# Recognizing a strand edge and a hydrophobic patch on an ApeI dehydratase-like protein

The ApeI dehydratase-like domain-containing protein from Cellvibrio poses a mixed chemical problem. The edge of a strand offers backbone groups for hydrogen bonding, while the surface beside it presents aliphatic and aromatic side chains. A binder at this site has to reconcile the strict geometry of the first with the uneven shape of the second.

Target sequence: MNSSERLAQLRNQFSSTHWPRIDALHCREQQCVIDLFIGSDMHWLEGHFPQQPVVAGVVQTHWAGELAKYLFATGDECIRIDNLKFQQVILPGQSLQLTLDYSTGTTTAVKFRYSRDDTLFSEGKLVFNPPAASSDL

Starting minibinder, 64 residues: SNLEKVVRIRIEVEDEDGEESVQEVDVPRDEFFEFMIKAEKQMIEHGIKLPDLIADYSKEKEVN

Predicted starting complex, target first:
Amino acid sequence: MNSSERLAQLRNQFSSTHWPRIDALHCREQQCVIDLFIGSDMHWLEGHFPQQPVVAGVVQTHWAGELAKYLFATGDECIRIDNLKFQQVILPGQSLQLTLDYSTGTTTAVKFRYSRDDTLFSEGKLVFNPPAASSDL
Amino acid sequence: SNLEKVVRIRIEVEDEDGEESVQEVDVPRDEFFEFMIKAEKQMIEHGIKLPDLIADYSKEKEVN
Repeated sequence: MNSSERLAQLRNQFSSTHWPRIDALHCREQQCVIDLFIGSDMHWLEGHFPQQPVVAGVVQTHWAGELAKYLFATGDECIRIDNLKFQQVILPGQSLQLTLDYSTGTTTAVKFRYSRDDTLFSEGKLVFNPPAASSDL
Repeated sequence: SNLEKVVRIRIEVEDEDGEESVQEVDVPRDEFFEFMIKAEKQMIEHGIKLPDLIADYSKEKEVN
């Protein structure tokens, strides 16, 4: 599947008001970079903060997790999020990048990072249960 | 046994003197998302920065 078809499929999968607008997708074997636009009419801004709507940190984590599961062979179960850092709030009207770095080996994990230019908004490491995880003894 | 799946939230904060403190709370897995949204709203309303955290989804807690 070529890049245009992958982008179209991704946009179709994540098209509700629960999701940012996906403007571009650039994937390599173990990394995807996703260009996002944060719409001002987004569901998660309802019941907003008193003076300025922001995208809650847990929503950012939810987006990263669902995109990671869709884009990589992670399995369905995220068992832990490590080193979750929220450095700067994400606001409506912003364009930014979500970088997903996929790794395998002893553990299956995806590091996520929301950024724009040199500004870091948030980051964390999603840790997944291995696909052949039933080893009860 | 009756086990409930929880998310263990671990918050590591550093005070002005560089001293670390750790707080942990268990939240039912199906309540985690709403809990975090409400917690973040409260922190922002009081001008408090959201702390760095670890969320561990592998935990279970006995109920009944």

All structures and outcomes here are predictions, with no affinity measurements behind them.

In the starting design, the binder's helix lies across target W44, F49, A56, V58 and V59. Its third strand and the following loop run along the target strand from I79 to F86. Each variant is built on the best design so far, called the incumbent, and is compared with it.

## The paired strand and its adjoining loop

For binding to the target, Y57F is predicted to be highly beneficial. Binder Y57, in the loop, forms a backbone hydrogen bond with target I79 and rests against I79 and I81. Phenylalanine keeps these interactions and also meets target R80, while binder L53 gains a backbone hydrogen bond to target N83. A ring without the hydroxyl probably sits more comfortably beside the isoleucines. This variant becomes the incumbent.

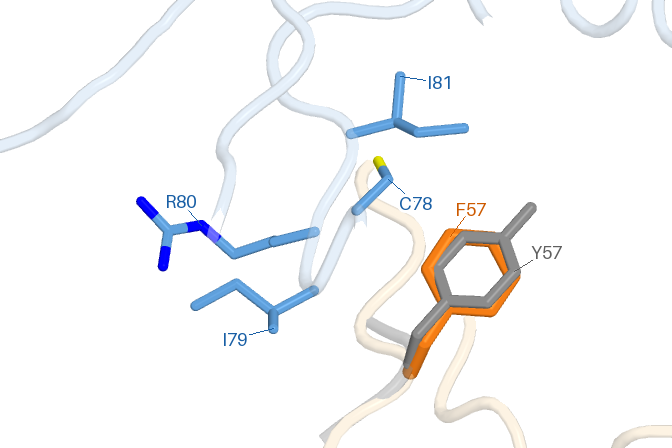
Y57F beside target C78, I79, R80 and I81, with the old side chain gray, the new one orange and the target's residues blue. These views use one predicted model apiece and draw its polar contacts as dashes; only those that persist from model to model count as bonds in the text.

Computationally, the binder carrying I44N+L50F+L53Q binds far less favorably than the incumbent. The original side chains cover target V89, F86 and L84, respectively, whereas the variant cannot be placed reliably on the target. Introducing amides at nonpolar contacts is a plausible cause, although the bulkier binder F50 may share the blame.

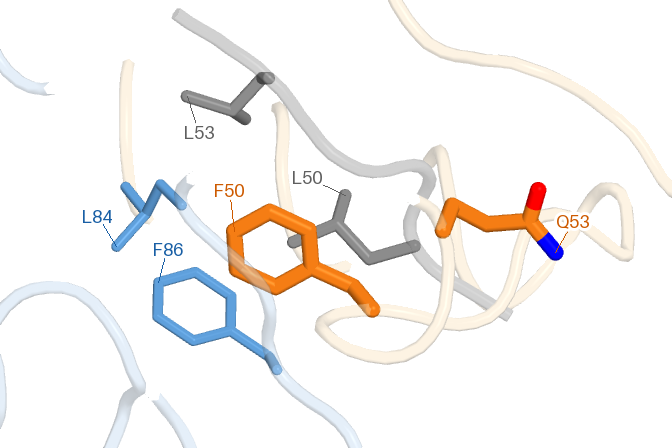
L53Q and L50F laid onto the earlier design's pose, with target L84 and F86.

Against the incumbent, N2R+P51L+D52N is predicted to bind better. Binder position 2 has no lasting target contact in either form, and position 51 remains peripheral. Binder D52 lies against target K85, while N52 only grazes target N83, L84 and K85. Elsewhere, binder F32 and A55 gain contact with target I81, so the benefit may come indirectly, through altered seating. All three substitutions are carried forward.

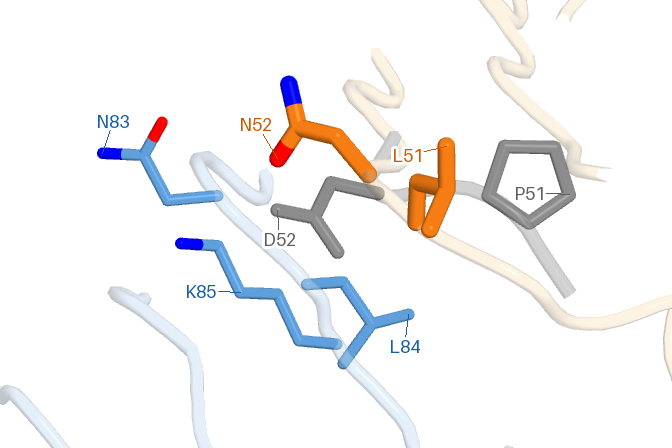
D52N and P51L alongside target N83, L84 and K85.

## The helix and strand together

After K41E+I54T, the predicted affinity is higher. On the binder's helix, E41 preserves the lysine's contact with target F49 and adds P50. On the strand, T54 trades the isoleucine's packing against target R80 for light contact from R80 to N83. Binder E40 also settles against target G57 and gains a hydrogen bond to the V58 backbone, which may outweigh binder F32 leaving target V58. Neither substitution can be credited alone, and both join the incumbent.

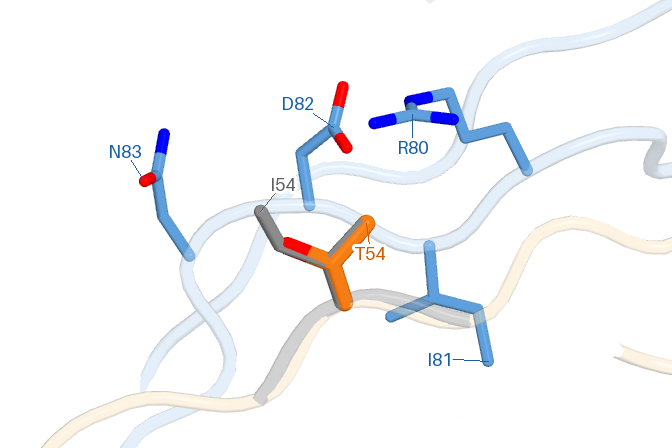
I54T opposite target R80, I81, D82 and N83.

For binding, F32G+E41Y+N52Q is predicted to be very harmful. Binder Y41 nevertheless hydrogen-bonds to the backbone of target W44, V54 and A56, and binder Q52 to target N83. Glycine, however, removes the ring that meets target I81 and may destabilize the helix, while binder M36 loses target F86. New hydrogen bonds do not guarantee a better design.

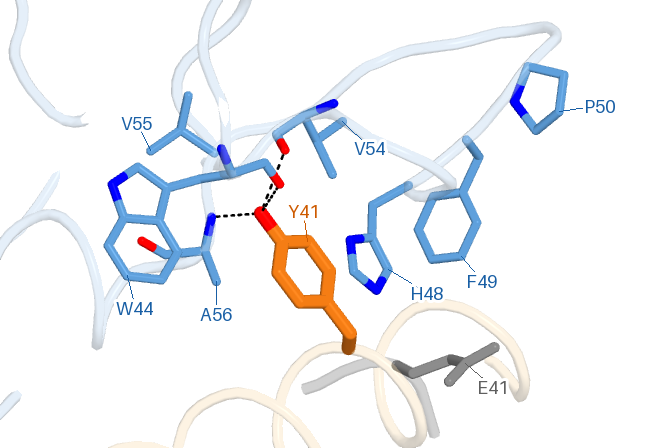
E41Y among target W44, H48, F49, P50, V54, V55 and A56.

In the calculations, the binder carrying F33R+D56L+F57L binds much less favorably than the incumbent. Binder F33 spans target W44, V58 and V59, of which arginine retains only V58. Leucine at binder position 56 cannot keep the aspartate's salt bridge to target R80, though L57 still reaches target I79 and I81. Both the reduced hydrophobic cover and the missing charge pair could contribute.

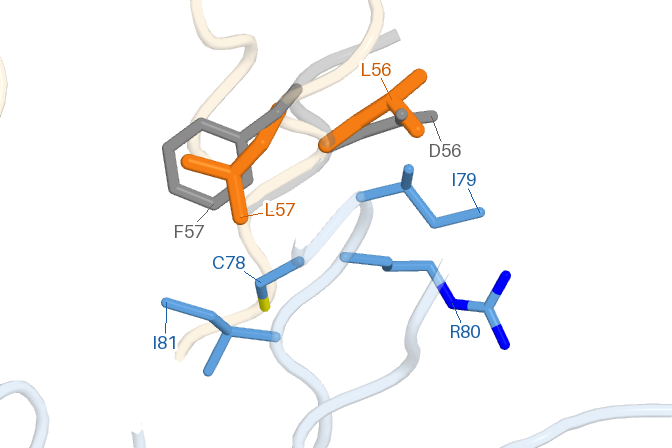
F57L and D56L with target C78, I79, R80 and I81.

## The site around target G57

Relative to the incumbent, predicted binding for F32W+E40I+L53H is far worse. Binder E40 normally nestles among target F49, A56, G57 and F86, hydrogen-bonding to the backbone of G57 and V58. An isoleucine side chain cannot form such bonds. The other substitutions alter the partners of target I81 and L84, and with no dependable bound arrangement the causes cannot be separated.

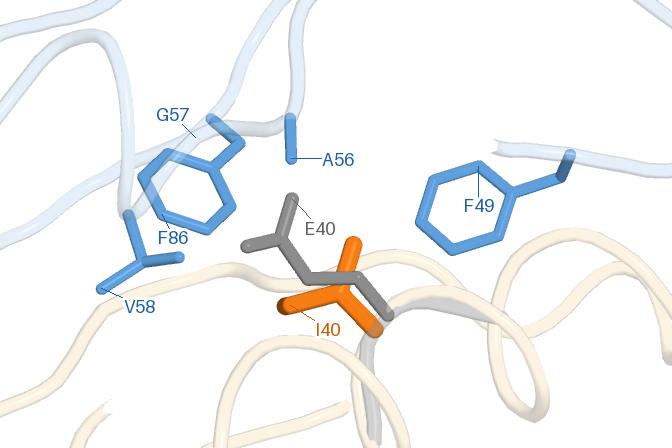
E40I laid onto the earlier design's pose, with target F49, A56, G57, V58 and F86.

After E40R alone, the expected affinity is much lower. Again no reliable placement emerges, but here a single substitution is responsible. Target G57 and V58 lie at the start of a helix, where backbone NH groups commonly seek hydrogen-bond acceptors. Glutamate can serve that role, whereas the longer, positively charged arginine is a donor and is presumably mismatched.

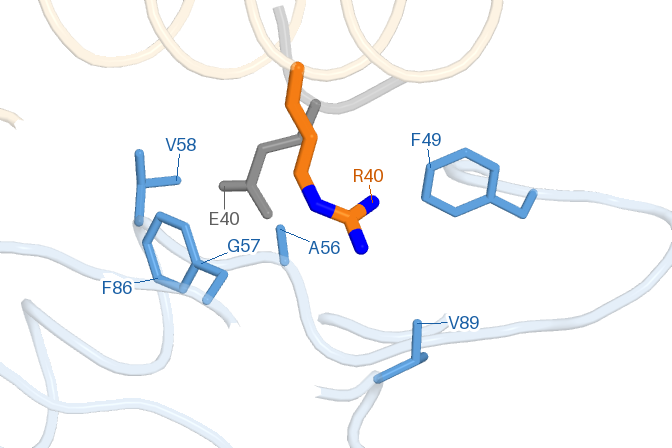
E40R with target F49, A56, G57, V58, F86 and V89.

## Nonpolar contacts at target V58, I81 and L84

For binding to the target, I37W+F57Y is computed to be harmful. On the helix, binder I37 contacts target H48, F49 and V58; tryptophan keeps H48 but exchanges the others for W44, A56 and V59. Binder Y57 retains the phenylalanine's contacts. Since it reverses the earlier favorable Y57F, the decline cannot be assigned to the tryptophan.

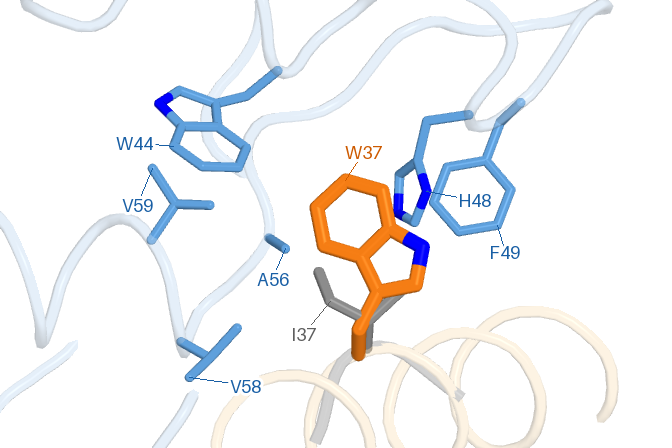
I37W among target W44, H48, F49, A56, V58 and V59.

As modelled, the binder carrying L53A+F57V binds far less favorably than the incumbent. The backbone hydrogen bonds at both positions survive, and binder A53 still meets target L84. Binder V57, however, falls short of target I81, and binder M36 loses target F86. Strand pairing apparently needs enough hydrophobic bulk around it.

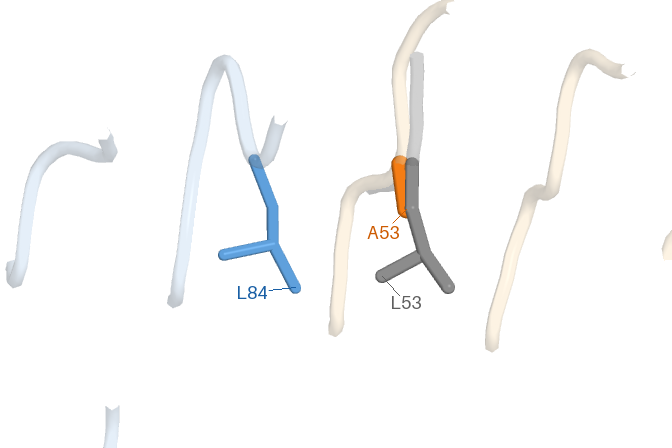
L53A next to target L84.

Compared with the incumbent, A55E+D56T is predicted to bind far worse. Binder A55 pairs with and rests against target I81, while binder D56 forms the salt bridge to target R80. The variant has no trustworthy bound structure, perhaps because it both puts a charge at a nonpolar contact and removes one that has a partner.

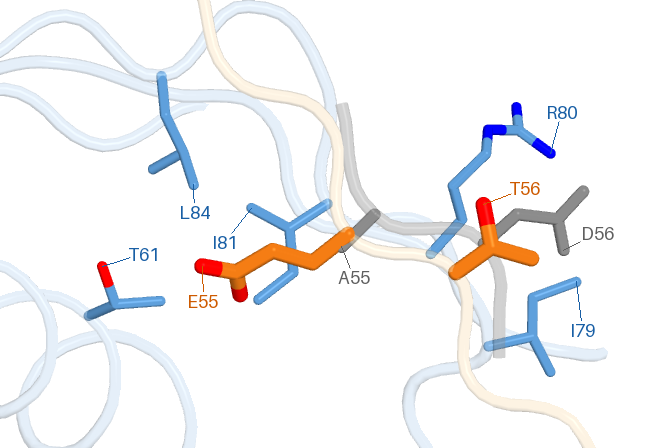
A55E and D56T with target T61, I79, R80, I81 and L84.

After E41Q+F57Y, the computed affinity is lower. Binder Q41 still meets target F49 and P50, and binder Y57 still meets target I79 and I81, so the contacts do not explain the decline. It agrees with the earlier preference for phenylalanine over tyrosine, although the lost charge at position 41 may also matter.

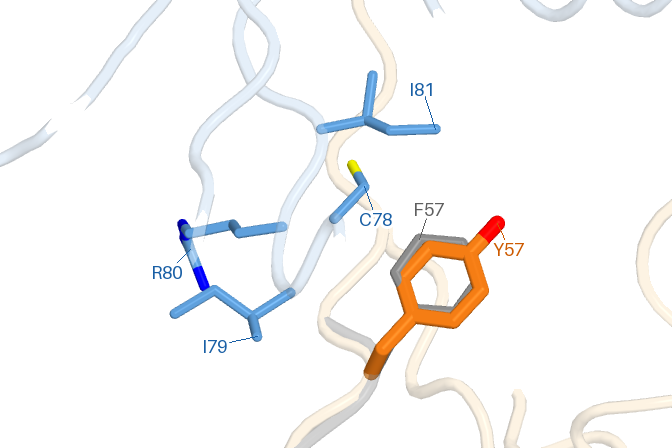
F57Y beside target C78, I79, R80 and I81.

## From target G57 across to the strand edge

For binding, E40Q+Q42F is predicted to be essentially inconsequential. Binder Q40 keeps the hydrogen bond to target G57 and the packing with F49, A56 and F86, but lacks the bond to V58. Binder position 42 stays off the interface. A neutral acceptor thus seems able to stand in for glutamate. The incumbent is retained.

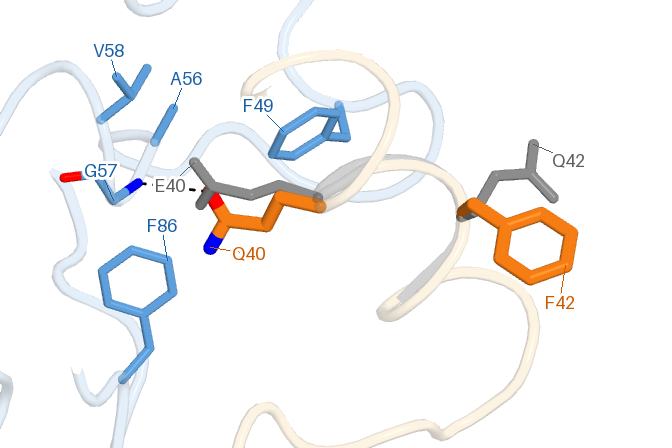
E40Q and Q42F, shown with target F49, A56, G57, V58 and F86.

Computationally, the binder carrying only A55E binds less favorably than the incumbent. Its backbone hydrogen bond to target I81 persists, but its packing shifts from I81 to L84, and binder F32 also loses target I81. A carboxylate is probably costly to shield from water here. The milder decline than with A55E+D56T suggests that binder D56 contributes, at least in this setting.

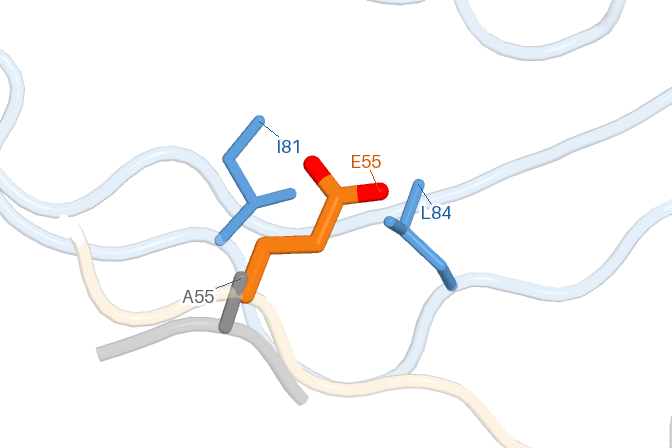
A55E near target I81 and L84.

Set against the incumbent, L53Y+A55L is about equivalent in predicted binding and is not adopted. Binder Y53 keeps target L84 and reaches F86, but loses the backbone bond to N83. Binder L55 contacts both target I81 and L84, while binder F32 and M36 lose target I81 and F86, respectively. Gains and losses may cancel. The tolerance of leucine suggests that glutamate's difficulty at position 55 is charge more than size.

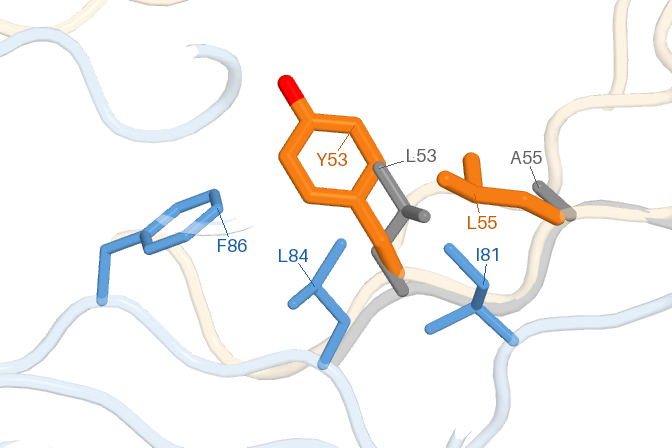
L53Y and A55L with target I81, L84 and F86.

After K49Q, the predicted affinity is about the same, and the incumbent stays. The binder's lysine only brushes target F86, and glutamine likewise skims F86 and Q87. Charge appears to matter little at this margin of the interface.

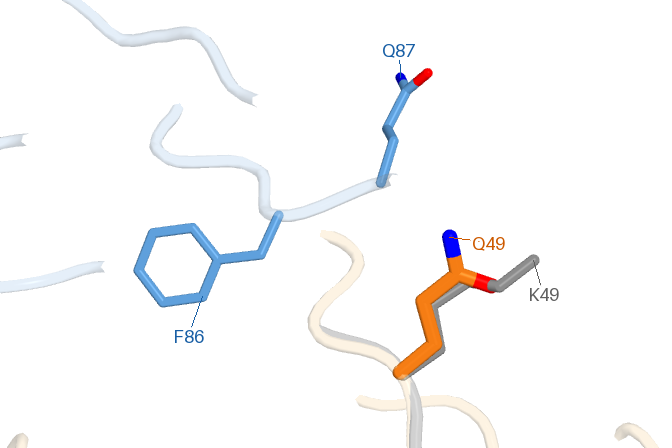
K49Q near target F86 and Q87.

For binding to the target, E40H+L51D is predicted to make little difference. Histidine, another possible acceptor, keeps the hydrogen bond to target G57 but gives up the V58 bond and the F49 contact. Binder D51 gains a backbone hydrogen bond to target K85, as does binder L50 to target F86. Added bonding along the strand may offset losses on the helix. Neither substitution is carried forward.

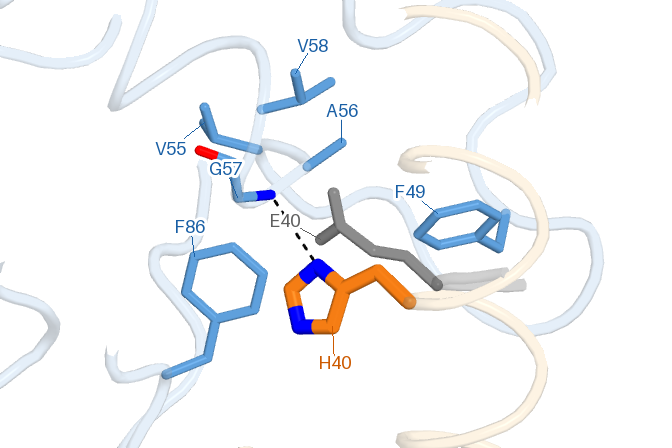
E40H among target F49, V55, A56, G57, V58 and F86.

## The interface as a whole

The best design carries N2R+K41E+P51L+D52N+I54T+Y57F. It is predicted to bind far better than the starting design, and its interface is modelled with confidence.

Final sequence: SRLEKVVRIRIEVEDEDGEESVQEVDVPRDEFFEFMIKAEEQMIEHGIKLLNLTADFSKEKEVN

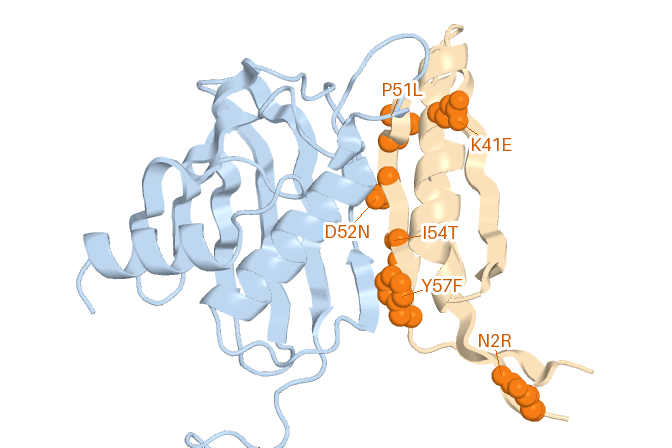
The whole final complex, with the target pale blue, the binder pale orange and the side chains that differ from the start as orange spheres.

The predictions favor a binder whose backbone at positions 53, 55 and 57 pairs with target N83 and L84, I81, and I79, respectively, with hydrophobic side chains alongside. Phenylalanine at binder position 57 is the clearest individual gain. Leucine at 53 and alanine at 55 suit the site, and tyrosine and leucine are tolerated there together. Binder L50 covers target F86, and binder D56 complements target R80.

On the helix, the favored design spreads binder F32, F33, M36, I37 and I44 over target W44, F49, V58, V59, I81 and F86, with binder E41 beside target F49 and P50. Binder position 40 appears to need an acceptor for the target G57 backbone: glutamate serves, as do glutamine and histidine in the combinations tested.

The predictions disfavor arginine at binder position 40, glutamate at 55 and tyrosine at 57. With less certainty about the individual culprits, they also argue against shrinking the main hydrophobic side chains or replacing them with polar ones.